# Shaping a minibinder for the endoribonuclease YbeY

The target is YbeY from Pseudomonadota, a bacterial endoribonuclease involved in ribosomal RNA maturation. Its binding site here spans the edge and face of a β-sheet, together with neighbouring helices and loops.

Target sequence: MKRTVRSEGLGVRSNTSRLTPHASPAKVAVQYACPAAGLPGEAEIIRWARAALTDRRGSITVRIVDEQEGAALNRSYRHKRGATNVLSFPFEPPEGVAPSVQDYLGDIVICAPVVAREAQEQHKPGEAHWAHMVVHGCLHLVGHDHQREAEARTMEALETRIMDKLSYPDPYLEHELPNL

Starting binder, 63 residues: MEELLATSKFDGVTYEFYRDTDTGELSVYAYDEDGNELDESSIEPIILASLQMFVQLQEMAKR

The two are predicted to dock like this:
Amino acid sequence: MKRTVRSEGLGVRSNTSRLTPHASPAKVAVQYACPAAGLPGEAEIIRWARAALTDRRGSITVRIVDEQEGAALNRSYRHKRGATNVLSFPFEPPEGVAPSVQDYLGDIVICAPVVAREAQEQHKPGEAHWAHMVVHGCLHLVGHDHQREAEARTMEALETRIMDKLSYPDPYLEHELPNL
Amino acid sequence: MEELLATSKFDGVTYEFYRDTDTGELSVYAYDEDGNELDESSIEPIILASLQMFVQLQEMAKR
């Protein structure tokens, strides 16, 4: 395969070792648990989540919450005060659950007021910051944390590549020095 | 009476999650893009899993 290298004989055929065209796109439900006005639409959130989940089978829900619910979840799940921008809750199916439920990856919870405040503080367009939060949460949900805690640069590089494919700037290398 | 807790969207269908304020029971209603209510047999498996997580997160947030 490697003589075919990335291609093969290609060939730019890409279909043998790359089974991506055979995988179904990730299924994404978008859940608004706060007023939706001014928030990203369903189609945008799906586009961002699918870019991060690329070749994976499975389903997620992106739940958008207000600051009160975000703080309550951050306290209960992470034992920290106040809301944070994104939390990832992996789905742990009960033993003996049908395969379709086992394909459910979990929920990403994004606190809209925190995301808006961060975008302003970092001088980022709100859309770009929302996209980064969705991508970041998806990568955490699928287990990049494990390698990320050992090599944080690896996850940041992956996030940057995904953001670039979505046509957003590098979320870690803004032109302006962050004032925050 | 029923309290709207959240709106979830998937594959062109809008789902509304309610709690009965008297009994605490949760209900899910599904609507197409024109706002017509769909039969409950139309509820996708992803929404059922999302509902299970929704319940867990709601209980967590109350603590």

The binder's first strand pairs with the target's backbone at Val30 and Tyr32, while its helix runs from target Lys27 and Tyr104 across to Phe89 and Leu73. Each variant is made from the working design, meaning the best one so far, and compared with it. Every structure and outcome here is a computational prediction, and none comes from an experiment.

## 1. Glu40Phe + Ile46Phe

Predicted affinity rises with Glu40Phe + Ile46Phe, and this variant becomes the working design. Binder position 40 lies in a loop and has no lasting contact with the target as either residue. In the helix, Phe46 keeps the isoleucine's contacts with target Lys27, Ala29, Ser59 and Tyr104, but drops Val28.

Elsewhere, binder Glu44 gains a salt bridge to target Lys27 and binder Ser50 meets target Tyr104, while binder Ala6 and Thr7 lose their hold on the sheet edge. An aromatic ring plausibly suits the surface beside Tyr104, though this pair cannot separate the two mutations.

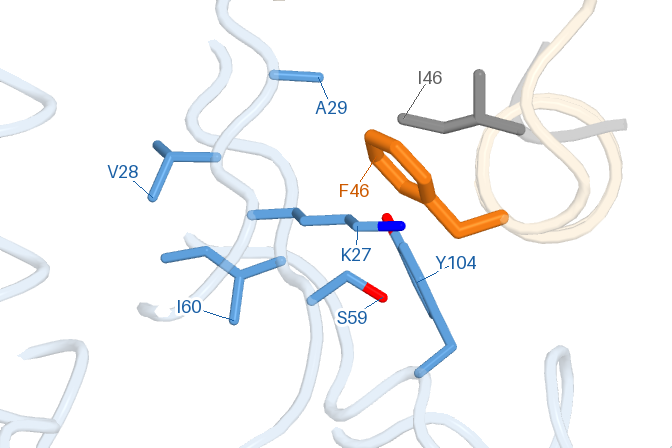
Ile46Phe, with the old side chain in gray, the new one in orange and target residues including Lys27, Ala29, Ser59 and Tyr104 in blue. In every panel, a dashed line is a polar contact in that particular model; the discussion ignores those that don't recur across predictions.

## 2. Pro45Ser

Pro45Ser is predicted to diminish binding sharply, so proline stays. At the start of the binder's helix, Pro45 only grazes target Ser100 and Val101, whereas serine forms a hydrogen bond to Ser100. The contacts do not explain the loss. Proline's ring restricts the backbone, and it may help set up the first helical turn in a way serine does not.

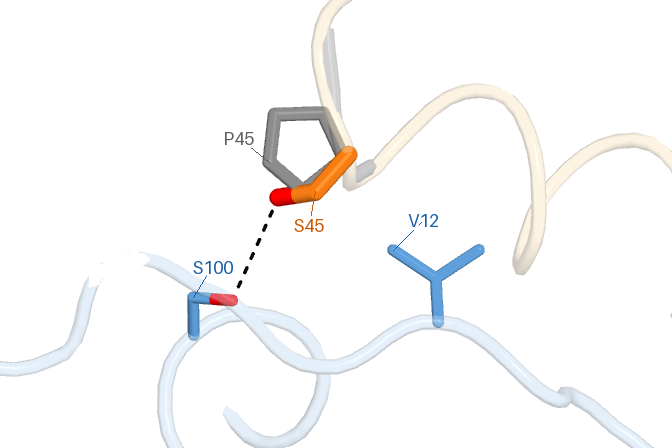
Pro45Ser near target Val12 and Ser100, with the old binder laid onto the new pose.

## 3. Pro45Ala + Leu57Ala

The Pro45Ala + Leu57Ala variant badly underperforms in silico and is set aside. It cannot be placed reliably on the target, so only the old contacts offer clues. Binder Leu57, late in the helix, rests against target Phe89 and Asp107, and alanine probably cannot reach as far. Losing that packing, the proline or both could be responsible.

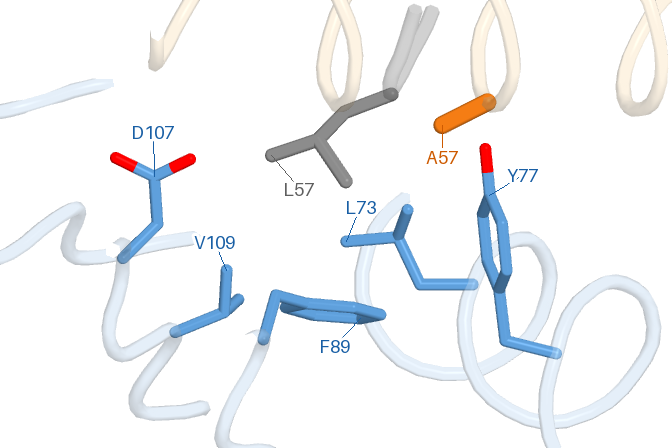
Leu57Ala with target Leu73, Tyr77, Phe89, Asp107 and Val109.

## 4. Gln52Leu + Ala61Leu

With Gln52Leu + Ala61Leu, predicted affinity falls steeply, and neither mutation is kept. Both helix positions actually gain contact: Leu52 lies against target Phe91, which glutamine only brushed, and Leu61 reaches target Ala72 as well as Leu73.

However, binder Lys9, Phe10 and Leu57 lose contact with target Glu42, Val28 and Asp107, respectively. The leucines may improve their local fit at the cost of how the whole binder sits.

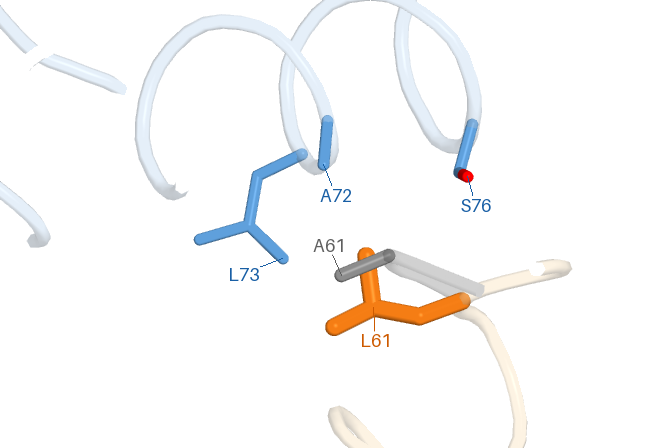
Ala61Leu beside target Ala72, Leu73 and Ser76.

## 5. Pro45Glu + Phe46Tyr

Predicted binding is greatly reduced by Pro45Glu + Phe46Tyr, leaving the working design as it is. No trustworthy bound arrangement emerges. Tyrosine adds a hydroxyl to the ring that sits against target Ala29, Ser59 and Tyr104, and burying such a group without a partner is costly. That is only one possibility, since the neighbouring proline is also gone.

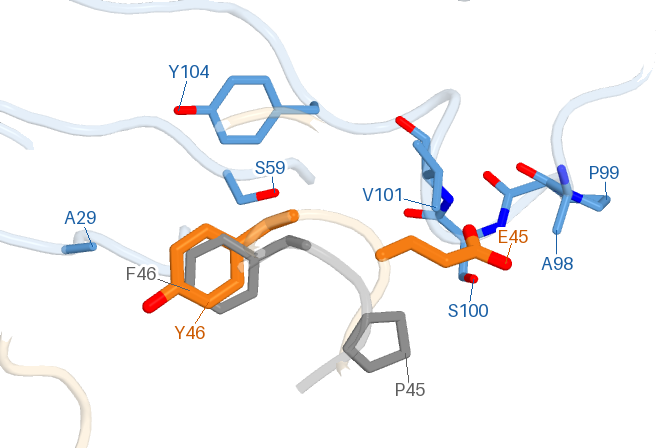
Pro45Glu + Phe46Tyr laid onto the earlier design's pose, with target residues including Ala29, Ser59, Ser100 and Tyr104.

## 6. Pro45Asp

Pro45Asp leaves predicted binding essentially unchanged, and the working design retains proline. Aspartate touches target Ser100 and forms a hydrogen bond to it. Serine also bonded to Ser100 yet fared much worse, so that bond is unlikely to be decisive. A negative charge often stabilizes the start of a helix, which may offset the loss of proline. Glutamate could do likewise, but its effect was entangled with that of Phe46Tyr.

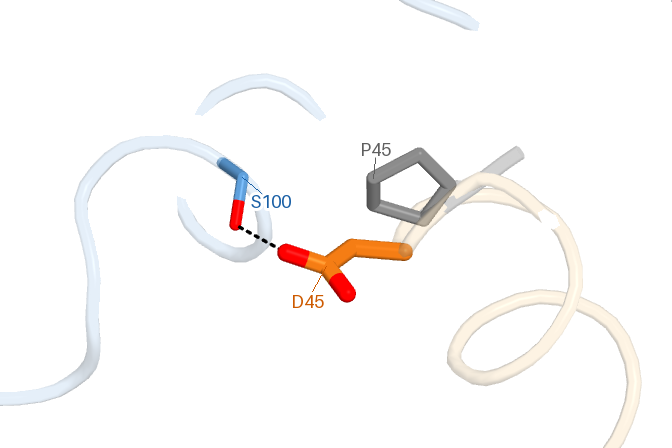
Pro45Asp beside target Ser100, with the old binder laid onto the new pose.

## 7. Leu26Asn + Leu57Ile

Leu26Asn + Leu57Ile is predicted to boost binding, and both mutations are carried forward. Position 26, in the binder's third strand, makes no persistent target contact before or after. Ile57 keeps target Phe89 and Asp107 and regains Leu73, which leucine touched in the starting design. The backbone of binder Ala61 also gains a hydrogen bond to target Ser76.

Isoleucine branches closer to the backbone than leucine and may fit this largely nonpolar patch better. An indirect contribution from Asn26 cannot be excluded.

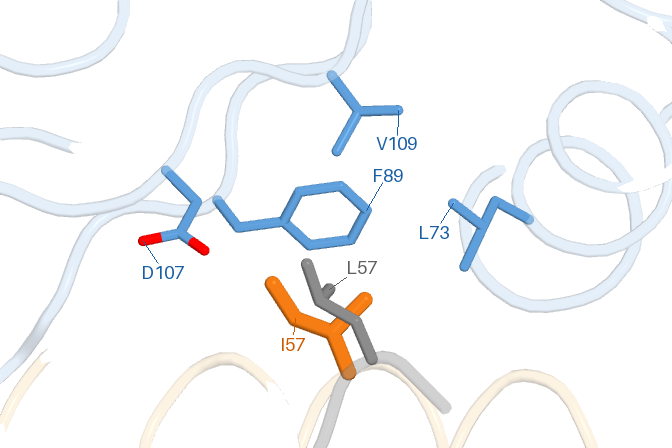
Leu57Ile among target Leu73, Phe89, Asp107 and Val109.

## 8. Lys9Arg + Phe54Gly

Predicted affinity falls with Lys9Arg + Phe54Gly, so the pair is dropped. On the binder's first strand, Arg9 preserves the backbone hydrogen bond to target Val30, touches Tyr32 and forms a salt bridge with Glu42. In the helix, Phe54 lay against target Arg63, but glycine only skims Arg63 and Gln31.

The binder shifts, making some new contacts while its Phe10 loses target Ala29 and its Ser50 loses target Tyr104. Glycine is a reasonable suspect, because it removes a broad packing surface and tends to destabilize helices.

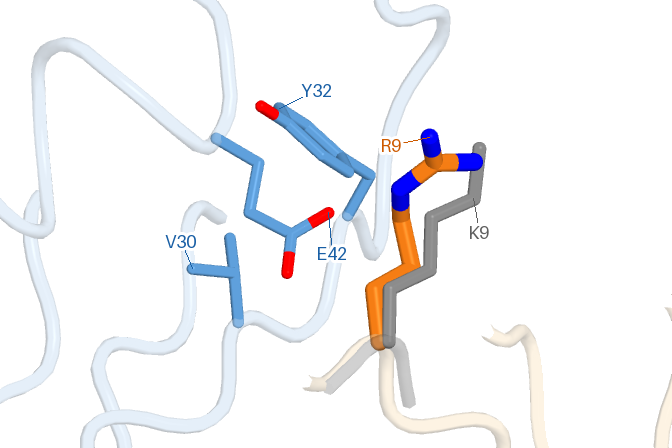
Lys9Arg with target Val30, Tyr32 and Glu42.

## 9. Lys9Arg

On its own, Lys9Arg makes little difference to predicted binding and is not adopted. Arginine keeps the backbone bond to target Val30 and adds a salt bridge to the existing contact with Glu42. Exposed salt bridges often yield little, since water already solvates both charges well. This neutral result points to Phe54Gly as the likely liability in the previous variant.

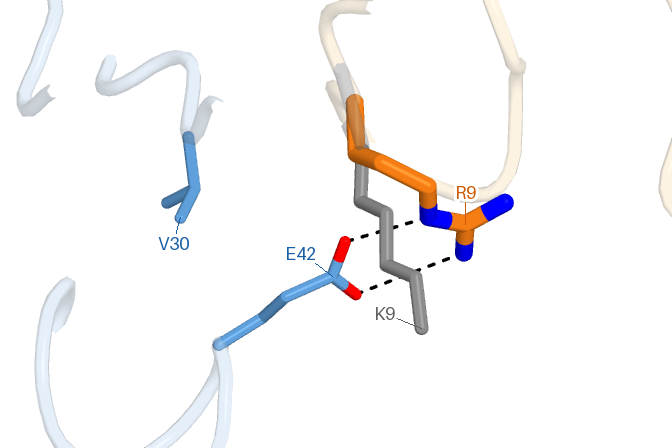
Lys9Arg beside target Val30 and Glu42.

## 10. Lys9Arg + Phe46Leu

Lys9Arg + Phe46Leu underperforms in silico by a wide margin and is discarded. The modelled complex is too uncertain to read for contacts. Because Lys9Arg alone was neutral, suspicion falls on binder position 46. Leucine is hydrophobic, but it lacks the flat ring that spans target Lys27, Ala29, Ser59 and Tyr104, which suggests that shape matters here.

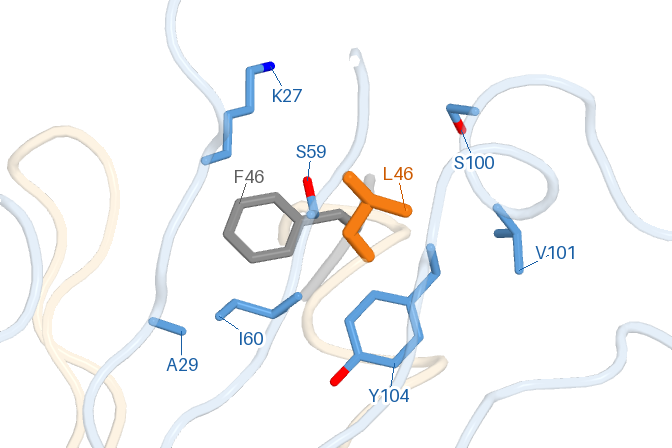
Phe46Leu with target residues including Lys27, Ala29, Ser59 and Tyr104.

## 11. Ser8Ile + Phe10Arg

A large drop in predicted affinity follows Ser8Ile + Phe10Arg, and the working design stands. Binder Ser8 had touched target Gln31, and binder Phe10 had covered target Lys27, Val28 and Ala29. The variant has no dependable placement. Arginine would bring positive charge to a mostly nonpolar patch beside a lysine, while isoleucine might crowd the paired strands. Either could contribute.

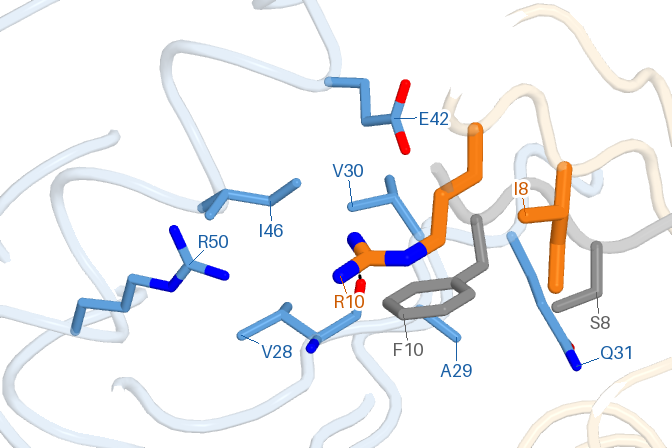
Ser8Ile + Phe10Arg with target residues including Val28, Ala29, Val30 and Gln31.

## 12. Phe40Glu

Predicted binding is improved by Phe40Glu, which restores the original loop residue and joins the working design. Phenylalanine had no stable contact, whereas glutamate lightly brushes the target's N-terminal stretch from Lys2 to Arg6. That stretch is rich in positive charge, so loose electrostatic attraction is a plausible explanation. The reversal also suggests that Ile46Phe drove the gain in the first variant.

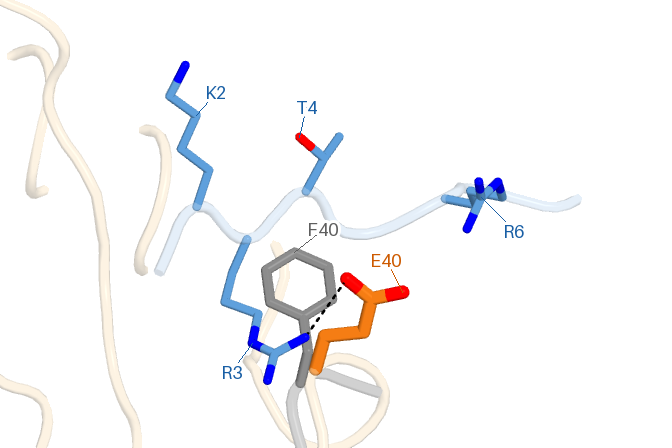
Phe40Glu near target Lys2, Arg3, Thr4 and Arg6.

## 13. Phe10Trp + Ile57His

Phe10Trp + Ile57His is predicted to diminish binding severely and is not retained. With no reliable model of the complex, the reasons are speculative. Tryptophan may be too large for the spot on target Lys27, Val28 and Ala29. Histidine puts a polar ring where isoleucine met target Leu73 and Phe89, and nearby Asp107 evidently does not rescue the pair.

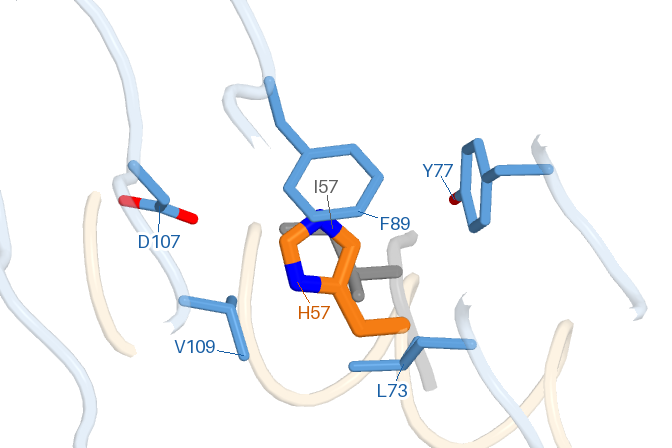
Ile57His with target Leu73, Tyr77, Phe89, Asp107 and Val109.

## 14. Met53Leu

Predicted affinity holds about level with Met53Leu, so methionine remains. From the middle of the binder's helix, Met53 contacts target Phe89, Phe91, Tyr104 and Asp107. Leucine keeps Phe91 and Asp107 and trades the others for Gly106. Binder Gln52 gains contact with target Phe91, while binder Met60 loses its backbone hydrogen bond to target Ser76. These exchanges appear to cancel.

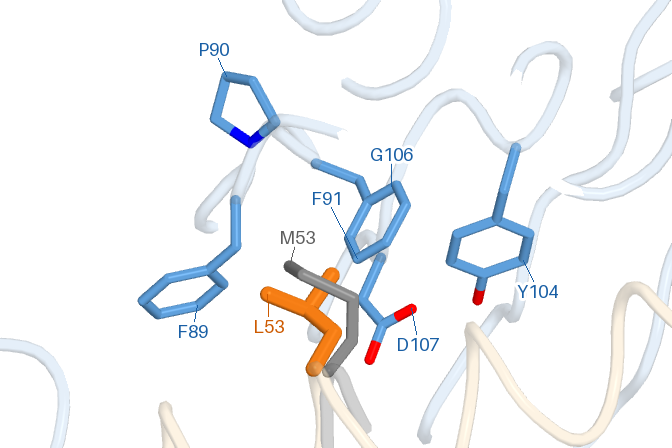
Met53Leu among target residues including Phe89, Phe91, Tyr104, Gly106 and Asp107.

## 15. Glu44Asp + Ile57Leu

Glu44Asp + Ile57Leu underperforms the working design in silico and is left behind. In the loop before the helix, the shorter Asp44 exchanges the salt bridge with target Lys27 for a hydrogen bond to Ser100. Leu57 keeps target Phe89 but loses Leu73 and Asp107.

The binder moves, recovering early contacts along its first strand while its Pro45, Phe46 and Met53 lose target Ser100, Lys27 and Tyr104, respectively. Extra strand pairing seems not to repay a looser helix, though neither mutation is isolated.

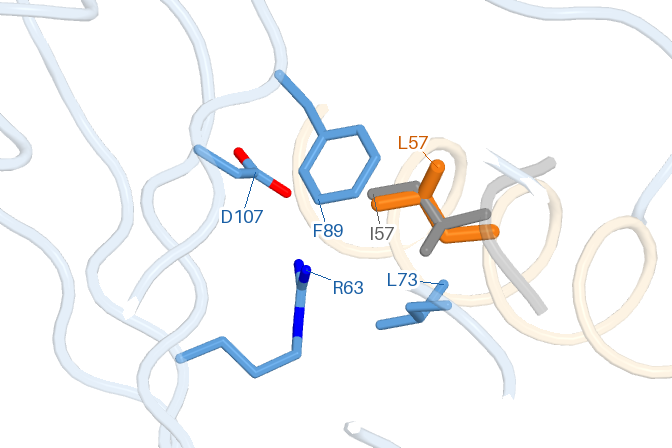
Ile57Leu with target Arg63, Leu73, Phe89 and Asp107.

## The final design and what YbeY wants

The best design overall is variant 12. It differs from the start by Leu26Asn + Ile46Phe + Leu57Ile, its predicted binding is greatly improved, and its interface is modelled with confidence.

Final sequence: MEELLATSKFDGVTYEFYRDTDTGENSVYAYDEDGNELDESSIEPFILASLQMFVQIQEMAKR

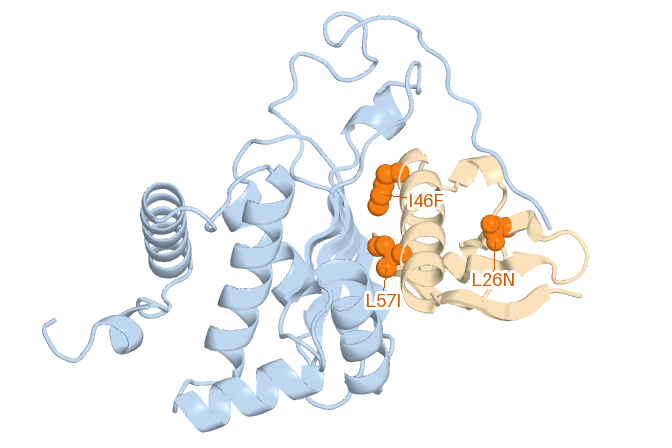
The whole final complex, with the target in pale blue, the binder in pale orange and side chains that differ from the start as orange spheres.

The predictions favor a binder that pairs a strand with the sheet edge and lays a hydrophobic helix face across the site. On the strand, binder position 9 bonds through its backbone to target Val30 and accepts lysine or arginine, while Phe10 covers target Lys27 through Ala29. On the helix, they favor phenylalanine at 46 beside target Tyr104, methionine or leucine at 53 against Phe91, phenylalanine at 54 against Arg63, and isoleucine at 57 between Leu73 and Phe89. Binder Met60 and Ala61 hold the far end at target Ser76.

Polar contacts complete the modelled interface, with binder Ser50 and Gln58 hydrogen-bonding to target Thr61 and Glu69. Acidic binder loops appear to suit the target's basic groups: Glu44 pairs with Lys27, Glu37 pairs with Arg3, and Glu40 lies near the target's N-terminus.

The predictions argue against serine at binder position 45, where proline or aspartate serves, and probably against leucine at 46 and glycine at 54. Replacing Phe10, putting alanine or histidine at 57, using tyrosine at 46 and adding leucines at 52 and 61 also look risky, although each was seen only in a double mutation.